Designing a minibinder against a Streptomyces NIPSNAP protein

The target is a NIPSNAP domain-containing protein from an unclassified Streptomyces, and its sequence here may cover just one domain.

Target sequence: MITCHLRYEIDPRQVSAFEEYVTGWIPIVNRLGGTHHGCFLPSEGANDIAYALFSFPSLAAYESYREAIRRDAEARGLWQLSEQTGCIRRFDRTFLRPVTGVTGARATA

Starting binder sequence: GAEEVVRSILRMPRLPIVLTVLLSEIMKLLRKMRRSGGGSEEDREKLEDTGEIFVENVKKFPELGEPLEEAVERLKEELAKQ

This is the structural model for those sequences.
């Protein structure tokens, strides 16, 4: 199991566009072999930092997902949204090993 | 033509941003091709590809209803003439 952590630096004037962008990835990740853990927009504090988390069974599964989204019409629509609105200024992608069972919920990994 | 149909869709209330940006790209391509007498093969491929992406993304918003569906069918017909 590998978790992808995304930290976004966004344009605070484009939060609505970014919200649509990051929300749109939830069904895409879930149908292409991942598990989406949620999206987090600026609230208190910095007005331009957002996060998303999702997991895949392996790095190989993540690579297959990456290849699939290149031709995926929904993913390509979201890329056009991001490109035309400029809602994402930059991002950092970090791959982490999750500690399973720590959440207190029944894990379905 | 195709530009008029794009314009009619862009006037719809509560249009999701993803649809707006895709239609804006389609409009930009249509105008470029009109100015250059039909455009390059690259422009035609890009228009066709963007049109397909738009049609697929419309399916995510069934709540927008029959007026959008009708306009999308007209747009598909007009784009096929390009």
């Amino acid at each position: 199991m590998i978790t992808c952590h995304l930290r976004y630096e966004i344009d605070p004037r484009q939060v609505s566009a970014f919200e649509e962008y990051v929300t749109g990835w939830i069904p895409i990740v879930n149908r292409l072999g991942g598990t989406h853990h949620g999206c987090f927009l600026p609230s208190e504090g910095a007005n331009d930092i957002a996060y998303a988390l999702f997991s895949f069974p392996s790095l190989a599964a993540y690579e297959s997902y990456r290849e699939a989204i290149r031709r995926d019409a929904e993913a390509r629509g979201l890329w056009q949204l991001s490109e035309q609105t400029g809602c994402i200024r930059r991002f950092d992608r970090t791959f982490l090993r999750p500690v399973t069972g720590v959440t207190g919920a029944r894990a379905t990994a | 033509g195709a530009e008029e149909v794009v314009r009619s869709i862009l006037r719809m209330p509560r249009l999701p941003i993803v649809l707006t940006v895709l239609l804006s790209e389609i409009m930009k391509l249509l105008r470029k091709m009109r100015r250059s007498g039909g455009g390059s093969e690259e422009d035609r491929e890009k228009l066709e590809d963007t049109g397909e992406i738009f049609v697929e993304n419309v399916k995510k918003f069934p709540e927008l209803g029959e007026p959008l569906e009708e306009a999308v069918e007209r747009l598909k017909e007009e784009l096929a003439k390009q």

All structures here are generated by a model, and every effect on binding is predicted from them rather than measured.

Mutant 1. The replacements Ile17Ala and Glu25Lys together rank far worse than the starting design, and the complex cannot be modelled reliably. In the starting binder, Ile17 on helix 2 rests against the target's Ala17, Glu20 and Leu81 and makes a backbone hydrogen bond to Glu20, while Glu25 only grazes the target's Gln84. Losing most of a well-packed hydrophobic side chain is the likelier cause, but the replacements are not tested separately.

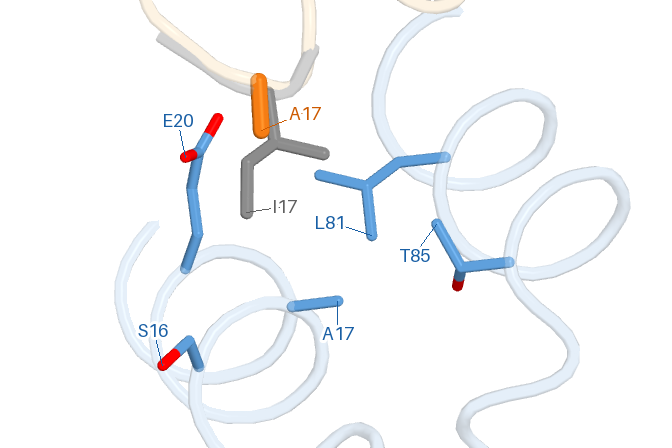
Binder replacement Ile17Ala, overlaid on the earlier pose near target Ser16, Ala17, Glu20, Leu81 and Thr85, with the old side chain gray, the new one orange and target residues blue. Each close-up shows one of several predicted models, with close polar atoms joined by dashes; a bond that most other predictions lack is treated as absent in the text.

Mutant 2. Leu22Phe, also on helix 2, is predicted to destabilize the complex severely. The leucine lies against the target's Gly77 and Gln80, whereas the phenylalanine version yields no dependable binding arrangement. Glycine lets a neighboring helix approach closely, and a rigid aromatic ring may be too bulky for that space.

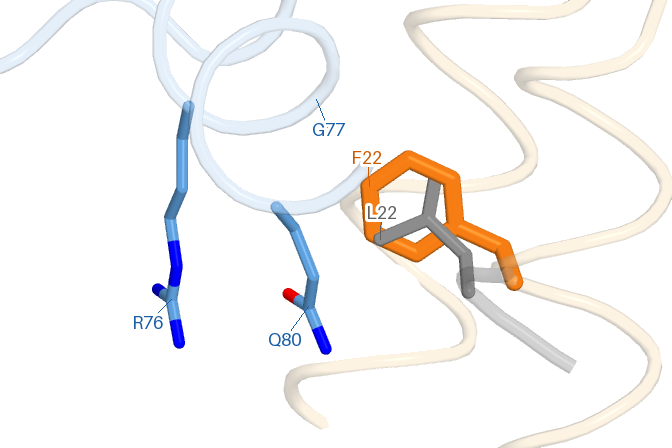
Binder replacement Leu22Phe beside target Arg76, Gly77 and Gln80.

Mutant 3. The pair Glu25Met and Val58Ala is computed to be favorable, and this mutant becomes the current lead. Where glutamate hardly reached the target's Gln84, methionine lies along both Gln80 and Gln84, and binder Ile17 gains contact with target Ser16. A flexible, uncharged chain suits the methylene groups of glutamine. Position 58, on helix 3, has no persistent target contact before or after, so Met25 offers the more direct explanation, although Ala58 may contribute indirectly.

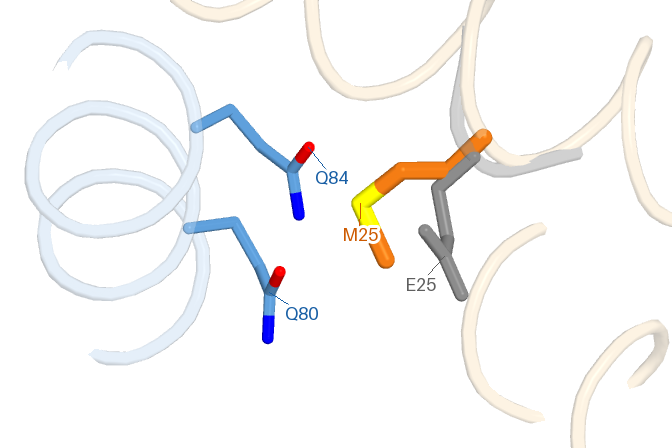
Binder replacement Glu25Met with target Gln80 and Gln84.

Mutant 4. Ile17Thr ranks worse than the current lead. Threonine keeps the backbone hydrogen bond to the target's Glu20, adds another hydrogen bond to that residue and still touches Leu81. However, it gives up isoleucine's packing against target Ser16, Ala17 and Glu20. The new polar interaction apparently does not repay the lost nonpolar coverage.

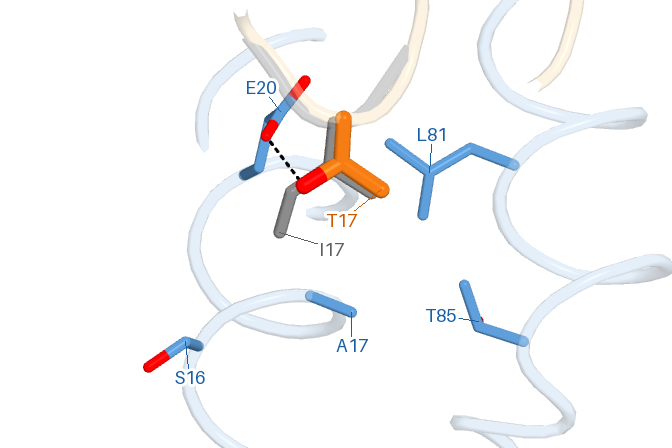
Binder replacement Ile17Thr among target Ser16, Ala17, Glu20, Leu81 and Thr85.

Mutant 5. Combining Asp49Leu and Glu56Trp on helix 3 is computed to be strongly unfavorable. Aspartate forms a salt bridge with the target's Arg76, while leucine can only lean against that arginine. Tryptophan touches target Ala73, as glutamate did, and finds no further partner for its large ring. The broken charge pair is a plausible cause, though the tryptophan may carry its own cost.

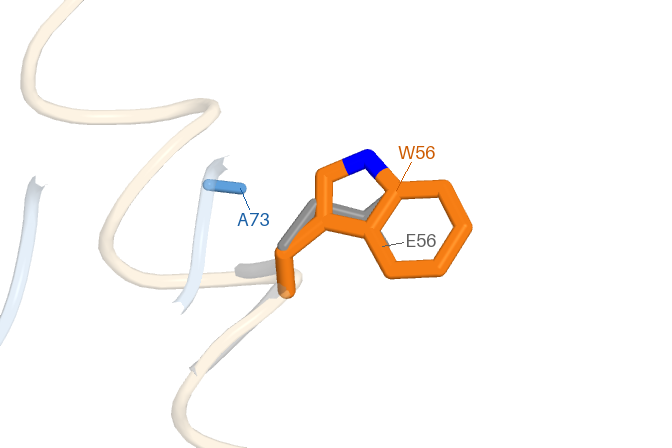
Binder replacement Glu56Trp next to target Ala73.

Mutant 6. With Met25His, the design ranks far worse than the current lead. Methionine's contacts with the target's Gln80 and Gln84 give way to a complex whose geometry is uncertain. Histidine is shorter, more polar and less pliable, so it probably cannot follow the surface of those glutamines as methionine does.

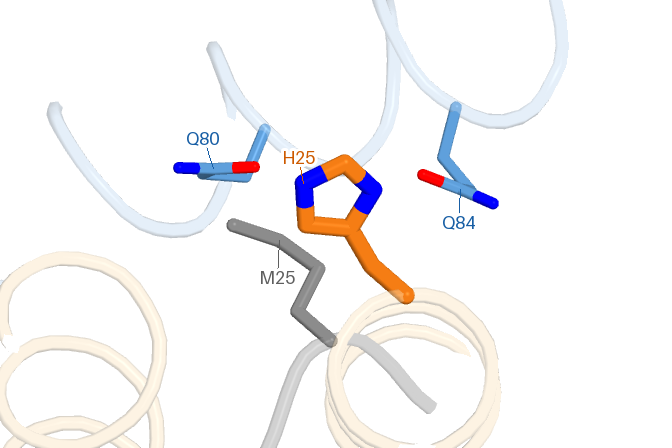
Binder replacement Met25His near target Gln80 and Gln84.

Mutant 7. Glu56Ala is predicted to stabilize the complex, and it joins Met25 and Ala58 in the current lead. Glutamate packed against the target's Ala73, whereas alanine only brushes Ala73 and Glu74, so added contact does not explain the gain. Removing a negative charge near target Glu74 may relieve repulsion, and alanine's preference for helices may also help.

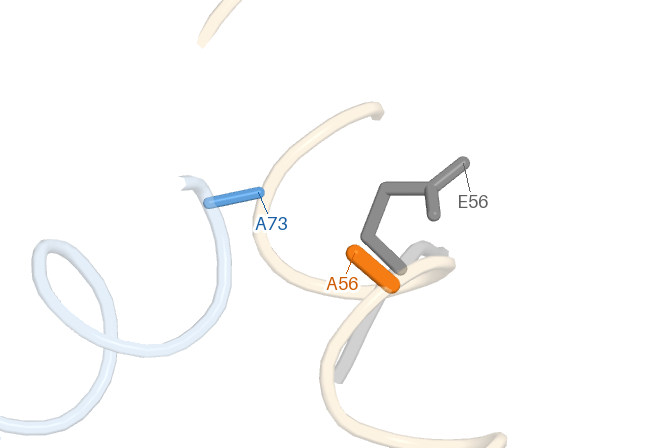
Binder replacement Glu56Ala beside target Ala73.

Mutant 8. Trimming helix 2 with Val18Ala is computed to be unfavorable. The backbone hydrogen bond to the target's Glu20 survives, but valine's packing against Gly77 and Leu81 disappears. Binder Val21 also loses its contact with target Leu81. Valine therefore seems to fill space that alanine leaves empty, supporting a small hydrophobic cluster around that leucine.

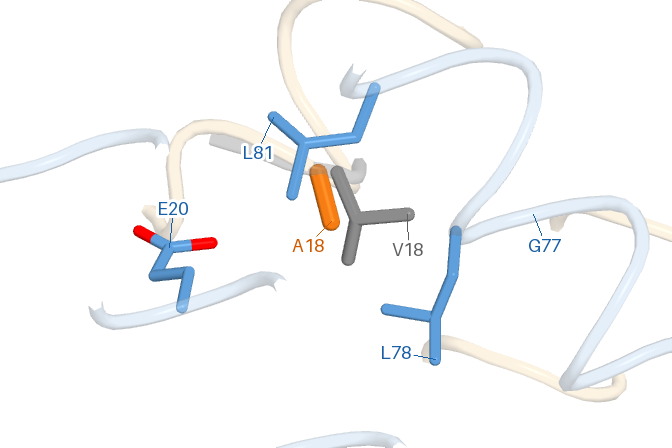
Binder replacement Val18Ala with target Glu20, Gly77, Leu78 and Leu81.

Mutant 9. Asp49Gln with Lys60Glu is predicted to destabilize the complex greatly, leaving no trustworthy placement of the binder. In the current lead, Asp49 pairs with the target's Arg76, and Lys60, also on helix 3, lies against the target's Glu74. The first replacement removes a complementary charge, and the second would bring like charges together. Either could account for the drop.

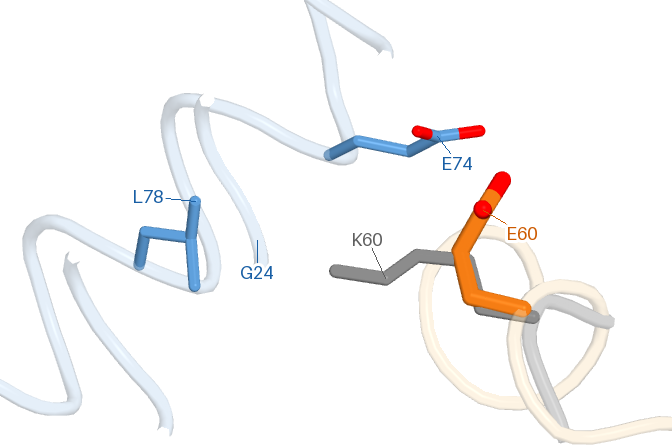
Binder replacement Lys60Glu, overlaid on the earlier pose near target Gly24, Glu74 and Leu78.

Mutant 10. The double replacement Ile17Asn and Asp49Tyr ranks far worse. The model no longer settles on a bound arrangement, so new contacts cannot be read. Asparagine puts a polar amide where isoleucine covered the target's Ala17 and Leu81, and tyrosine has no charge to offer target Arg76. Both changes echo earlier losses, but their shares here are unknown.

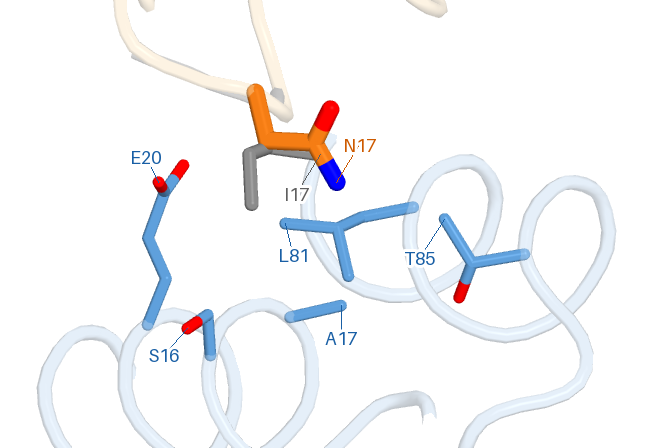
Binder replacement Ile17Asn, overlaid on the earlier pose among target Ser16, Ala17, Glu20, Leu81 and Thr85.

Mutant 11. Leu22Ile together with Ala56Glu is computed to be highly unfavorable. Leucine packs against the target's Gln80 in the current lead, but isoleucine, which branches closer to the backbone, merely skims Gly77. Glu56 regains its contact with target Ala73 and undoes the beneficial replacement of mutant 7. That reversal probably explains part of the decline, and the lost Gln80 contact suggests that shape at position 22 matters too.

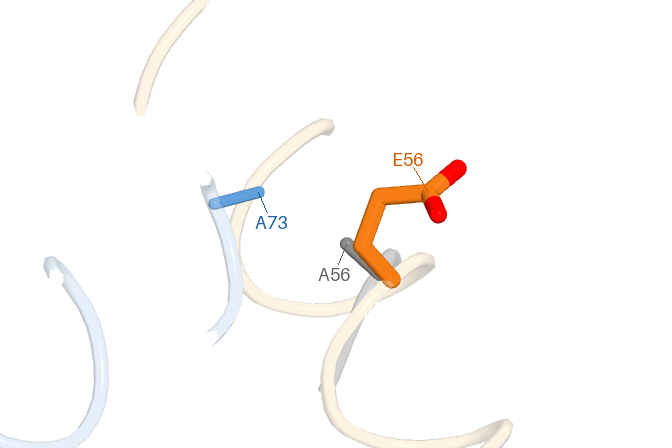
Binder replacement Ala56Glu next to target Ala73.

Mutant 12. Met25Phe and Asn57Asp jointly rank far worse, and the binder's position becomes uncertain. Phenylalanine puts a stiff ring where methionine lay along the target's Gln80 and Gln84. On helix 3, Asn57 hydrogen-bonds to the backbone of target Ala73, presumably by donating to its carbonyl oxygen, which charged aspartate cannot do. Either replacement could be responsible.

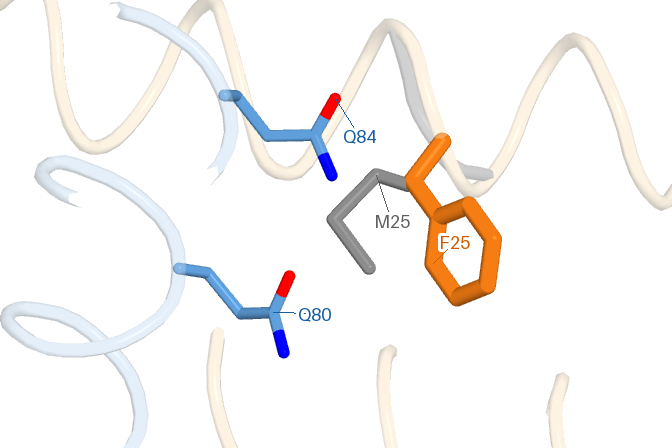
Binder replacement Met25Phe, overlaid on the earlier pose near target Gln80 and Gln84.

Mutant 13. A large destabilization of the complex is predicted for Ile17Lys with Val18Phe. Both positions keep their backbone hydrogen bonds to the target's Glu20. Lysine reaches target Gln14 with a new hydrogen bond and still touches Ala17, but loses the packing on Ser16, Glu20 and Leu81. Phenylalanine adds target Leu78 to valine's partners, Gly77 and Leu81, while binder Leu22 loses Gln80. The larger side chains may shift helix 2, gaining new contacts at the expense of more useful ones.

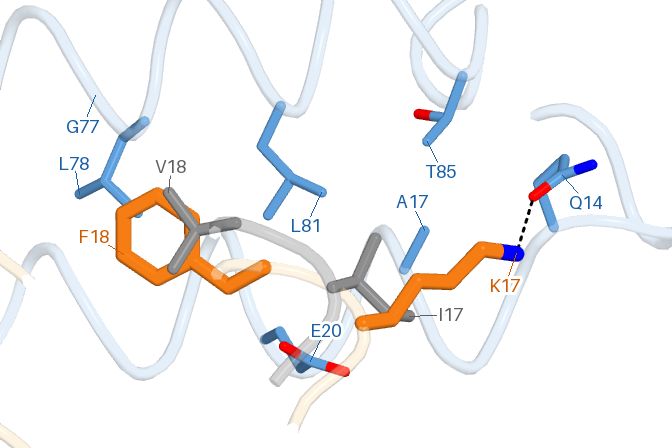
Binder replacements Ile17Lys and Val18Phe with target Gln14, Ala17, Glu20, Gly77, Leu78, Leu81 and Thr85.

Mutant 14. Asp49Asn and Lys60Ile give a design that ranks worse than the current lead. Asparagine resembles aspartate in shape, yet the salt bridge to the target's Arg76 vanishes and no lasting contact takes its place. Isoleucine still rests on target Glu74, though without lysine's positive charge. The result is consistent with a need for negative charge at position 49, but does not isolate it.

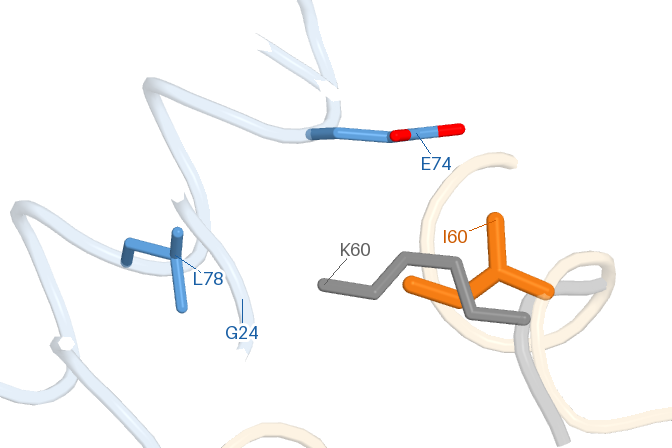
Binder replacement Lys60Ile near target Gly24, Glu74 and Leu78.

Mutant 15. Pro16Ile combined with Asn57Ala is computed to be very unfavorable, with no reliable model of the bound state. Pro16 sits in the loop before helix 2 and only lightly touches the target's Glu20, but its rigidity may help position Ile17 and Val18. Alanine at position 57 cannot make asparagine's side-chain hydrogen bond to the backbone of target Ala73. Loop shape, hydrogen bonding or both may lie behind the result.

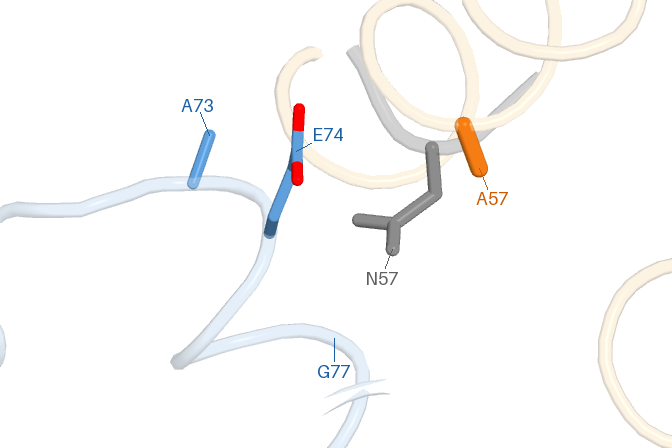
Binder replacement Asn57Ala, overlaid on the earlier pose beside target Ala73, Glu74 and Gly77.

Mutant 16. Leu68Phe ranks about level with the current lead and is not carried forward. The position lies on helix 4, and neither side chain keeps up any contact with the target, which fits the neutral outcome.

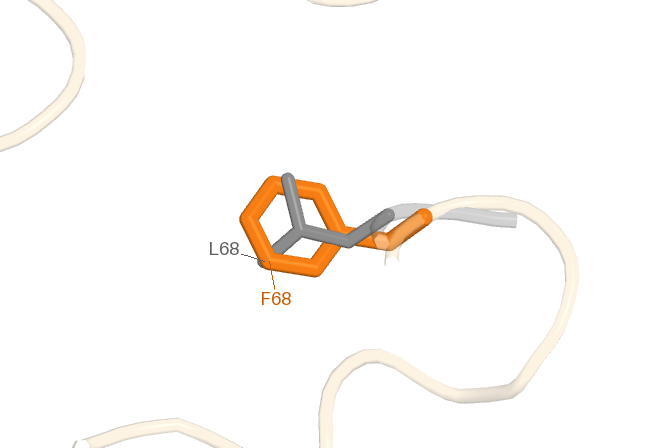
Binder replacement Leu68Phe, with no target residue close enough to be drawn.

The best design overall is mutant 7, which carries Glu25Met, Glu56Ala and Val58Ala. It ranks far better than the starting design, and its interface is predicted with confidence.

Final binder sequence: GAEEVVRSILRMPRLPIVLTVLLSMIMKLLRKMRRSGGGSEEDREKLEDTGEIFVANAKKFPELGEPLEEAVERLKEELAKQ

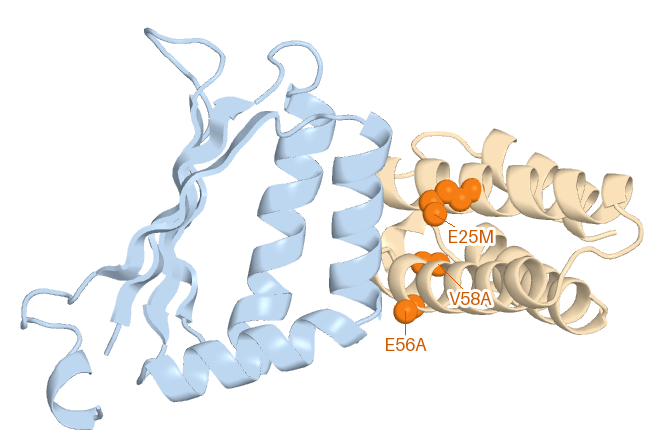
The whole final complex, with the target pale blue, the binder pale orange and the side chains that differ from the start as orange spheres.

Against this target, the predictions favor medium-sized nonpolar side chains along binder helix 2. Ile17 covers the target's Ser16, Ala17, Glu20 and Leu81, Val18 meets Gly77 and Leu81, and both make backbone hydrogen bonds to Glu20. Binder Val21, Leu22 and Met25 extend this strip across target Gln80, Leu81 and Gln84. Fit appears to matter as much as hydrophobicity: threonine at 17, alanine at 18, phenylalanine at 22 and histidine at 25 each rank worse as single replacements.

On helix 3, the predictions favor keeping a negative Asp49 opposite the target's Arg76, a hydrogen-bonding Asn57 at the backbone of Ala73 and a positive Lys60 beside Glu74, although these positions are changed only in pairs of replacements. Binder Ile53 also packs against target Arg76 but is never varied. At position 56, small, neutral alanine is preferred to glutamate. The changes to avoid, on these predictions, are shrinking the nonpolar residues of helix 2 or swapping them for rings or polar groups, neutralizing Asp49, and placing negative charge near the target's Glu74.